Interviewer: Here are the two sequences we start from.
Target, EthD family reductase from Hyphomicrobiales: MHKLIALYNHPADIIQFRQHLEQVHLPLVSKFQNLRAMRHAFDIAGGDNSPYYALVECEFDTRDAMQAALDSPEGAAAAADVPNYAAAGVTILTYEVAAQLRCERFSGDAR
Starting binder, a 75-residue minibinder: MSDIEELEEILESLREAAREFKKNPGKYPGLFWWIRRPTKRIMKKMRELMEEYDDDEDAEEIEELLEEIEELMKD

Folding the sequences together gives this model.
């Protein structure tokens, strides 16, 4: 599993940022082939003076699947839209999911 | 909207975005480098479509757009 995270700096106009992201940008991202899931959040919490207001998370099966989506016309269109709402800046990070800790399923056992 | 008009709209958006990414690289780390491949692929597709199209006015405007983007991408 491979993921892309976009971390958005605090926008000057929160209302415009939220409206454009949801109404224009995420629909562009939803057109990506190979995209398995997309999630977003506003007003995200961090340590003191966190620079980040929002995030978008994209999930792909593999690094190559992610790269093919980013290299496509749909990927280009999404990238070109970023300055229209994220003028305060954005940091894009990608990673392979290394390991998963599964919580023990509980059926009445006291632990 | 024709395939040429769709690609032209995307390329115009990419031109404006590329200008912004070059002007403010600290705001958009890595985004200029990431758009280079898909932009060149779209430009190649546009040139292939334009070989079949015989409207001299549209062809000139599109060639000017492509040349401008190539200049932006040289860095």
């Amino acid at each position: 599993m491979h993921k892309l995270i976009a971390l958005y700096n605090h926008p000057a106009d929160i209302i415009q940022f939220r409206q454009h992201l949801e109404q224009v940008h995420l629909p562009l991202v939803s057109k990506f082939q190979n995209l398995r899931a997309m999630r977003h959040a506003f007003d995200i919490a961090g340590g003191d003076n966190s620079p980040y207001y929002a995030l978008v998370e994209c999930e792909f099966d593999t690094r190559d699947a992610m790269q093919a989506a980013l290299d496509s016309p749909e990927g280009a269109a999404a990238a070109a839209d970023v300055p229209n709402y994220a003028a305060a800046g954005v940091t894009i990070l990608t990673y392979e999911v290394a390991a998963q800790l599964r919580c023990e399923r509980f059926s009445g056992d006291a632990r | 909207m024709s395939d040429i008009e769709e690609l032209e709209e995307i390329l115009e958006s990419l031109r404006e975005a590329a200008r912004e990414f070059k002007k403010n690289p600290g705001k958009y780390p890595g985004l200029f480098w990431w758009i280079r491949r898909p932009t060149k692929r779209i430009m190649k597709k546009m040139r292939e479509l334009m070989e079949e199209y015989d409207d001299d006015e549209d062809a000139e405007e599109i060639e000017e757009l492509l040349e401008e983007i190539e200049e932006l991408m040289k860095d």
What is the target, and where does the binder sit on it?

Designer: It is an EthD family reductase, and the sequence may be one domain of a larger protein. The site has three parts. A helical stretch from Q67 to P83 is rich in alanine, with an acidic residue, D71, near one end. A loop follows, around A86 to G89, and then a strand, V90 to I92. The binder lays two helices and the loop between them across this surface. Its helix 1 brings L14 to the target's A76 and A80, and A17, E20 and F21 to P83. In its loop, K27 and Y28 meet the target's loop and P83. On its helix 2, L31 and W34 reach I92, R37 pairs with D71, P38 touches D71 and A76, and I42 meets P73.

Interviewer: How far can we trust what follows?

Designer: Structures and outcomes alike are computed; no experiment has checked any of them. Each trial is compared with the current lead, and a variant replaces the lead only if it is predicted to be better.

Interviewer: Trial 1 combines L14M, K27N and L31G. Is this variant predicted to be the better binder?

Designer: No, predicted much worse, so the lead stays. M14 keeps A76 but loses A80. N27 keeps its side-chain hydrogen bond to the backbone of A87 and its backbone pairing with V90. G31 has no side chain to replace L31's contact with I92. That lost greasy contact may contribute, but the three mutations can't be separated.

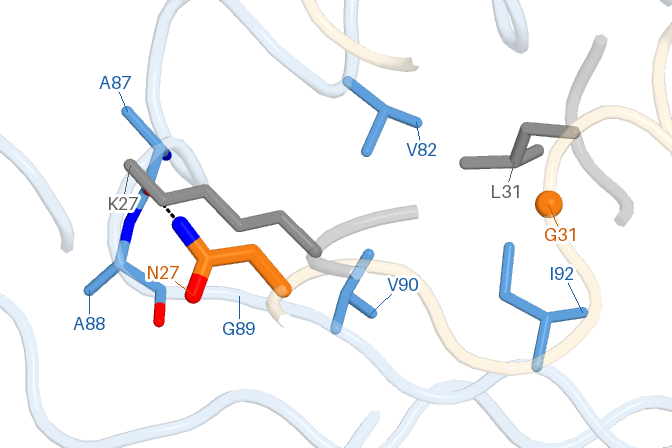
K27N and L31G, old side chains gray and new ones orange, near the target's V82, A87, A88, G89, V90 and I92 in blue. Each close-up shows one of several predicted models, with close polar atoms joined by dashes; the text goes by what most predictions agree on, which may be fewer bonds.

Interviewer: Trial 2 is E20A, on helix 1. Predict its outcome on complex formation with the target.

Designer: Predicted to leave complex formation about unaffected; the lead stays. E20 rests against the target's P83, and A20 still does. Proline offers no charge for a glutamate to pair with, which may be why losing the acid costs little. Nearby, K27's side-chain hydrogen bond moves from the backbone of A87 to that of A88.

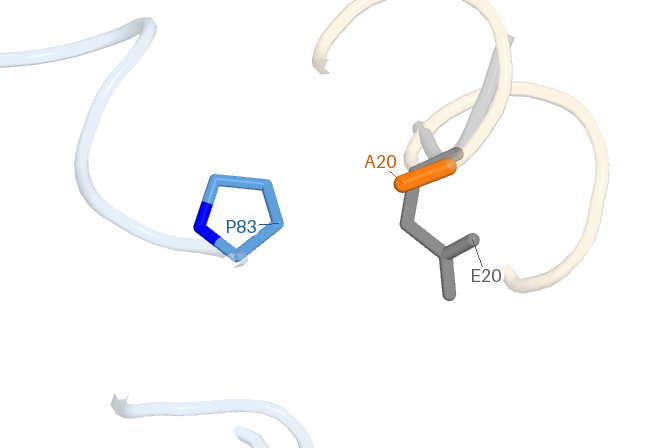
E20A beside the target's P83.

Interviewer: Trial 3 is P29E, in the binder's loop. Is it predicted to show weaker binding than the current lead?

Designer: No, comparable binding is predicted, and the lead is unchanged. P29 only grazes the target's V90 and T91, and E29 still grazes V90. With so little contact at stake, a small effect is plausible. L31 also picks up V82.

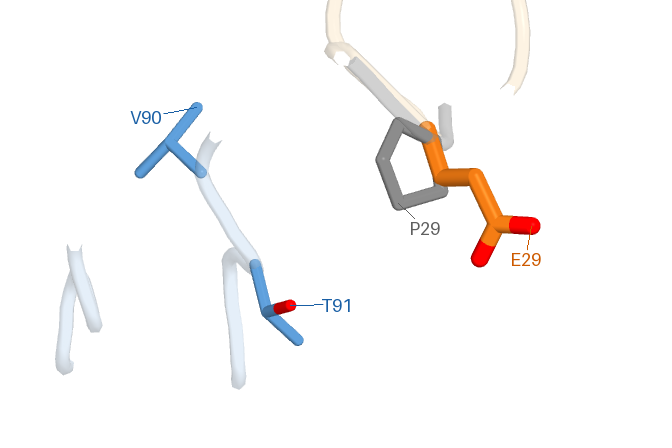
P29E beside the target's V90 and T91.

Interviewer: Trial 4 is P38K, in the middle of helix 2. How does it look for binding?

Designer: Poor; binding is predicted to deteriorate sharply, and the lead stays. P38 sits against the target's D71 and A76. K38 can't be placed with confidence, so its contacts are unknown. D71 might seem to invite a positive charge, but a long, charged side chain probably fits badly beside the small, nonpolar A76.

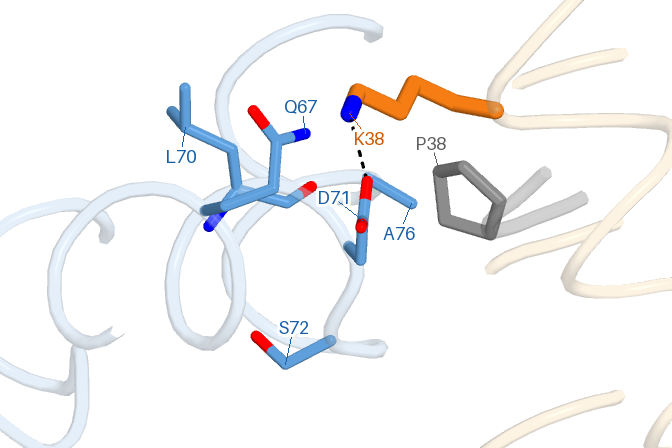
P38K near the target's Q67, L70, D71, S72 and A76.

Interviewer: Trial 5 is L14G, on helix 1. Does it leave binding intact?

Designer: Yes, essentially untouched by prediction; the lead stays. L14 covers the target's A76 and A80, while G14 hardly reaches A80. Meanwhile I35, on helix 2, gains contact with A79 and A80. That may make up for the missing leucine.

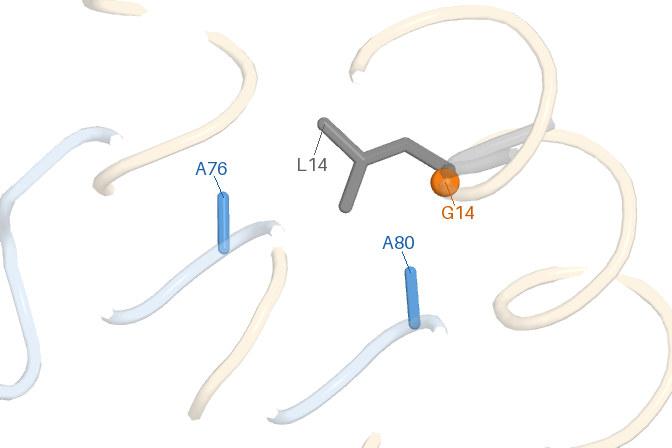
L14G beside the target's A76 and A80.

Interviewer: Trial 6 is R37H, on helix 2. Is the R37H variant predicted to be the better binder?

Designer: No, predicted comparable, so there is no change of lead. R37 touches the target's D71 and forms a salt bridge with it. H37 keeps the contact but not the salt bridge. That charge pair may add little here, perhaps because the contact itself survives.

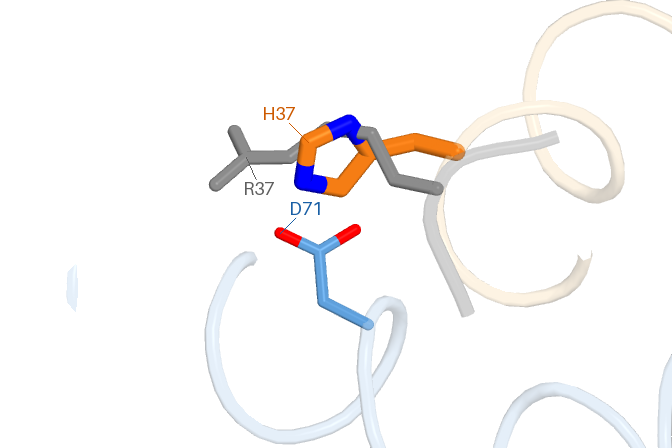
R37H beside the target's D71.

Interviewer: Trial 7 combines P29M, L31F and I35L. What is the predicted outcome on complex formation?

Designer: Complex formation is predicted to be disfavoured; the lead stays. M29 loses P29's light touch on V90 and T91. F31 reaches further than L31, to the target's A79, V82, V90 and I92, and L35 sits more firmly on A79 than I35 does. The contacts mostly grow, so they don't explain the result, and no single mutation can be blamed.

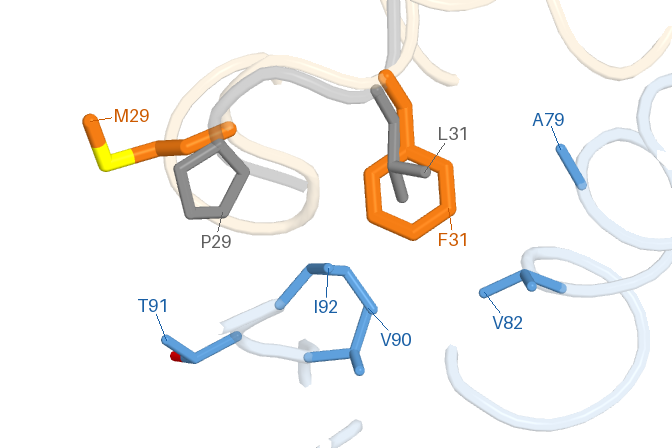
L31F and P29M near the target's A79, V82, V90, T91 and I92.

Interviewer: Trial 8 is R41K, further along helix 2. Is the variant predicted to bind less well than the current lead?

Designer: No, comparable binding is predicted, and the lead stays. R41 makes only marginal contact with the target's D71, and so does K41. Both side chains are long and positive, so the swap preserves the chemistry facing that acid.

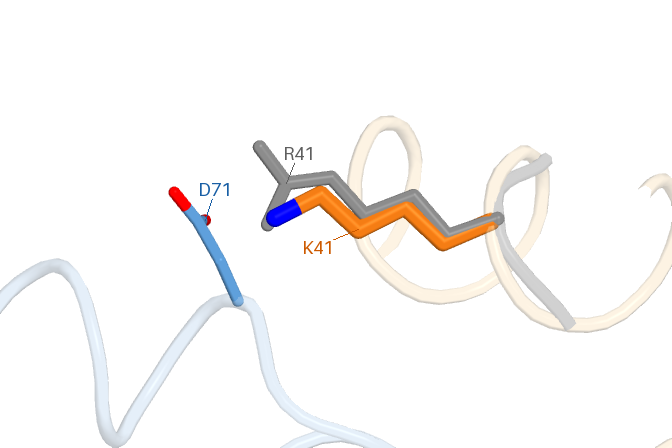
R41K beside the target's D71.

Interviewer: Trial 9 is P38A, back in the middle of helix 2. How does it look for binding?

Designer: Promising: binding is predicted to improve, and P38A is carried forward in a new current lead. A38 keeps P38's contact with the target's A76 but gives up D71. On helix 1, I10 now reaches P73 and A76. A small nonpolar residue probably suits this spot, where the bulkier, charged K38 did not.

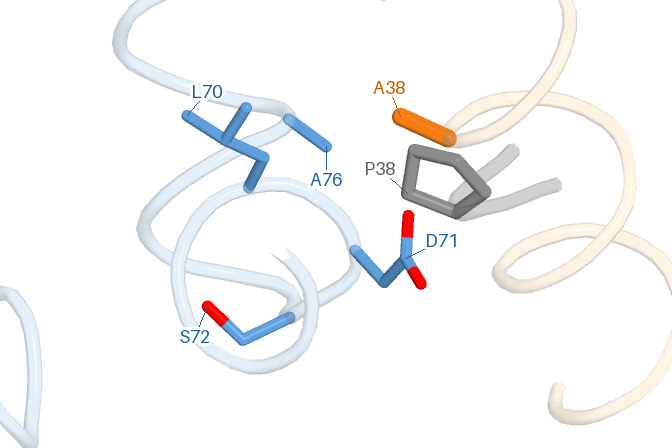
P38A near the target's L70, D71, S72 and A76.

Interviewer: Trial 10 is I10L, on helix 1 of that lead. Does it leave binding intact?

Designer: No, it is predicted to impair binding badly; the lead stays. I10 touches the target's P73 and A76, whereas L10 shifts to A77. K27 also loses its packing against A87 and A88, and Y28 loses G89. Isoleucine and leucine are equally greasy, so the difference probably lies in shape, with effects reaching the loop.

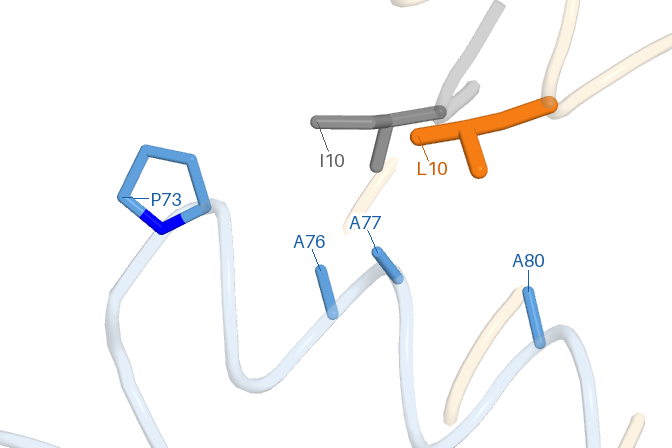
I10L near the target's P73, A76, A77 and A80.

Interviewer: Trial 11 combines I10M, F21M and P29A. Is this the better binder by prediction?

Designer: No, predicted worse, and the lead stays. M10 keeps P73 and A76, M21 just grazes P83, and A29 keeps T91 and its backbone hydrogen bond with I92, adding one with V90. The losses are at K27, whose side chain no longer hydrogen-bonds to the backbone of A87 or touches A87 and A88. That may matter, but which mutation causes it is unresolved.

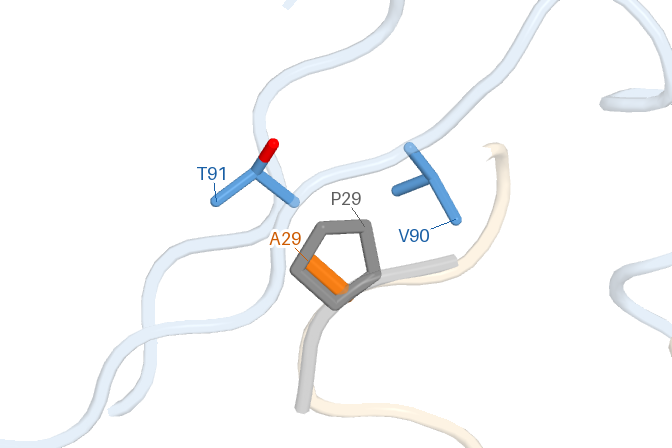
P29A beside the target's V90 and T91.

Interviewer: Trial 12 is R41N. Predict its outcome on complex formation.

Designer: Predicted to leave complex formation about unaffected; the lead stays. In this lead, R41 forms a salt bridge with the target's D71. N41 is shorter and uncharged, but its side chain hydrogen-bonds to D71's backbone instead. One polar contact may stand in for the other. K45 also gains P73.

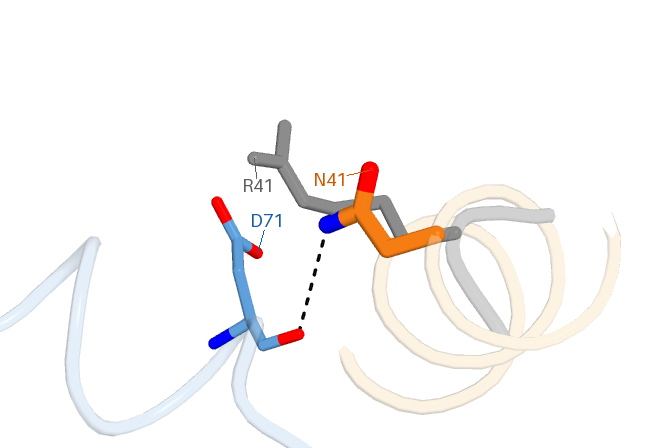
R41N beside the target's D71.

Interviewer: Trial 13 is Y28N, in the loop. Is it predicted to show weaker binding than the current lead?

Designer: Yes, weaker binding is predicted, and the lead stays. Y28 spreads over the target's P83, G89 and V90. N28 keeps only V90, adding a side-chain hydrogen bond to its backbone. K27 loses its backbone pairing with V90, and L31 loses A79. A small polar side chain probably can't replace the broad aromatic surface.

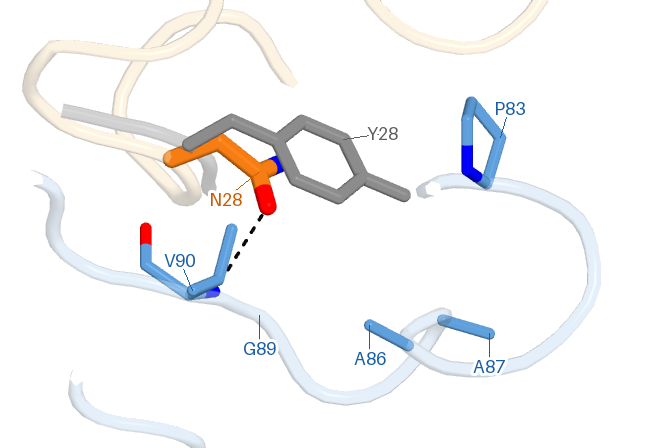
Y28N near the target's P83, A86, A87, G89 and V90.

Interviewer: Trial 14 is K27R, next door in the loop. How does it look for binding?

Designer: Unremarkable, with binding predicted about unchanged and the lead kept. R27 retains the side-chain hydrogen bond to the backbone of A87, the backbone pairing with V90, and contact with A88 and G89. Lysine and arginine are both long and positive, which probably explains the small effect.

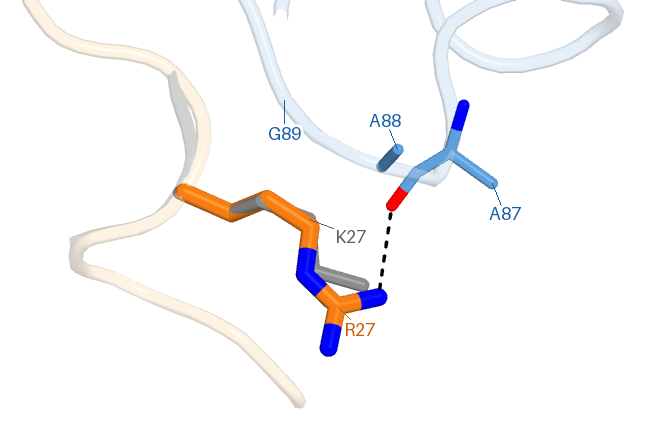
K27R near the target's A87, A88 and G89.

Interviewer: Trial 15 combines A17W, L31I and I35W. Does it leave binding intact?

Designer: No, it is predicted to impair binding badly, and the lead stays. W17 trades A80 for V82 and P83. I31 keeps V82 and I92 but loses A79, and W35 loses I35's contact with A79. I10, E20 and K27 each lose a contact too. Two bulky tryptophans may be too large for this closely fitted surface, though the mutations aren't separated.

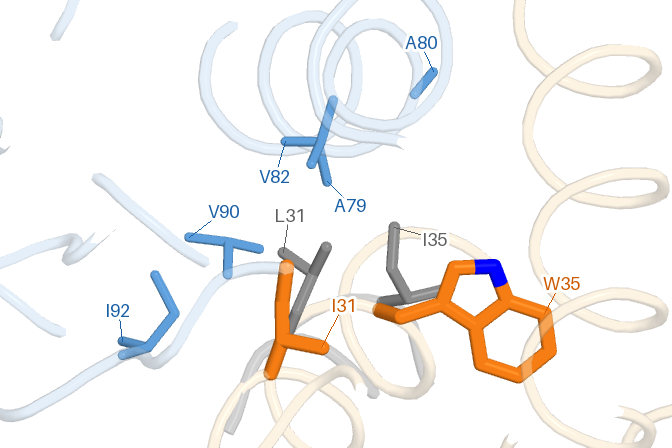
L31I and I35W near the target's A79, A80, V82, V90 and I92.

Interviewer: Trial 16 combines K27N, W33I and I35L. Is this variant predicted to be the better binder?

Designer: Yes, predicted better, and all three join P38A in the new current lead. N27 keeps both of K27's hydrogen bonds, to A87 and V90, but drops its other contacts with A87, A88 and G89. Neither W33 nor I33 holds a steady target contact, and L35 stays on A79. W34 gains a side-chain hydrogen bond to the backbone of G75, which may help. The contacts don't show which mutation matters.

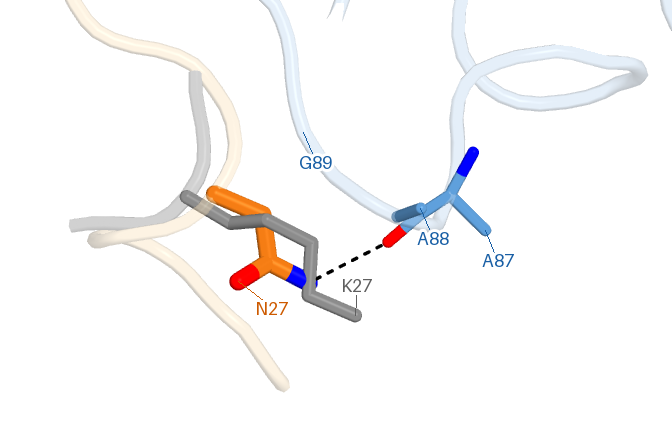
K27N near the target's A87, A88 and G89.

Interviewer: Trial 17 combines I10L, R37N and R41Q. What is the predicted outcome on complex formation?

Designer: Predicted to leave complex formation about unaffected, so the lead stays. L10 keeps P73 and A76 this time and adds A77. N37 and Q41 lose both salt bridges with D71 and keep only faint contact. The acid's charge pairs may therefore contribute little, unless L10 offsets their loss.

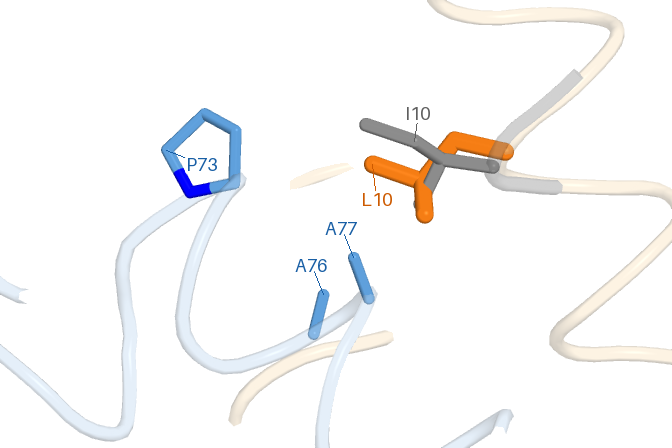
I10L near the target's P73, A76 and A77.

Interviewer: Trial 18 is K45I, late in helix 2. Is it predicted to show weaker binding than the current lead?

Designer: No, comparable binding is predicted, and the lead stays. K45 touches the target's P73, while I45 has no steady contact. That single contact probably carries little weight.

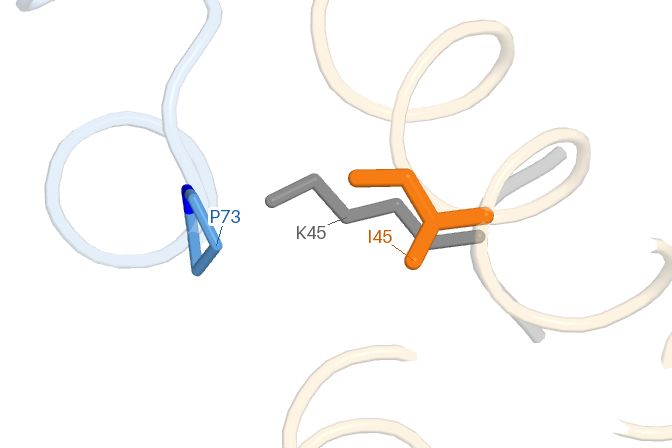
K45I beside the target's P73.

Interviewer: Which design is the overall best?

Designer: The lead from trial 16, which differs from the start by K27N, W33I, I35L and P38A. It is predicted to bind better than the start, and its modelled interface is confident.
Final design: MSDIEELEEILESLREAAREFKKNPGNYPGLFIWLRRATKRIMKKMRELMEEYDDDEDAEEIEELLEEIEELMKD

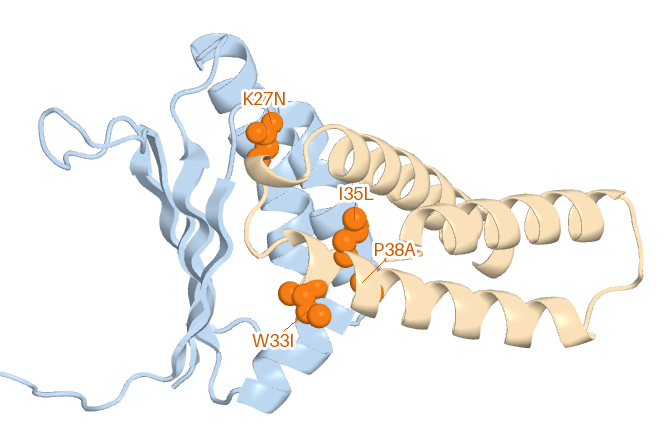
The whole final complex, target pale blue and binder pale orange, with the side chains that differ from the start as orange spheres.

Interviewer: What does this target want from a binder?

Designer: The predictions favor small or well-shaped nonpolar side chains against the alanine-rich helix. Position 38 is the clearest case: alanine is predicted to beat proline, and lysine to do great harm. At position 10, isoleucine is the safer choice; leucine is predicted to do badly alone but is tolerated later, in a different lead and with other mutations. L31 bridges the helix and the strand, and every set that replaces it is predicted to do worse, though it is never changed in isolation. L35 appears in both a worse set and a better one, so its own effect is open. W34 and I42 make contacts in the final model but are never varied.

In the loop, the predictions favor an aromatic residue at position 28, where asparagine is expected to cost binding. Position 27 wants a side chain that can hydrogen-bond to the backbone of A87. Lysine and arginine are comparable there, while asparagine appears in both a much worse set and a better one.

Around D71, positive residues at 37 and 41 make sensible salt bridges, yet neutral replacements are predicted to cost little. Positions 14, 20 and 45 also tolerate their single changes. What the predictions advise against is a lysine at position 38, loss of the aromatic at 28, and, more tentatively, tryptophans at 17 and 35, which were only tried together.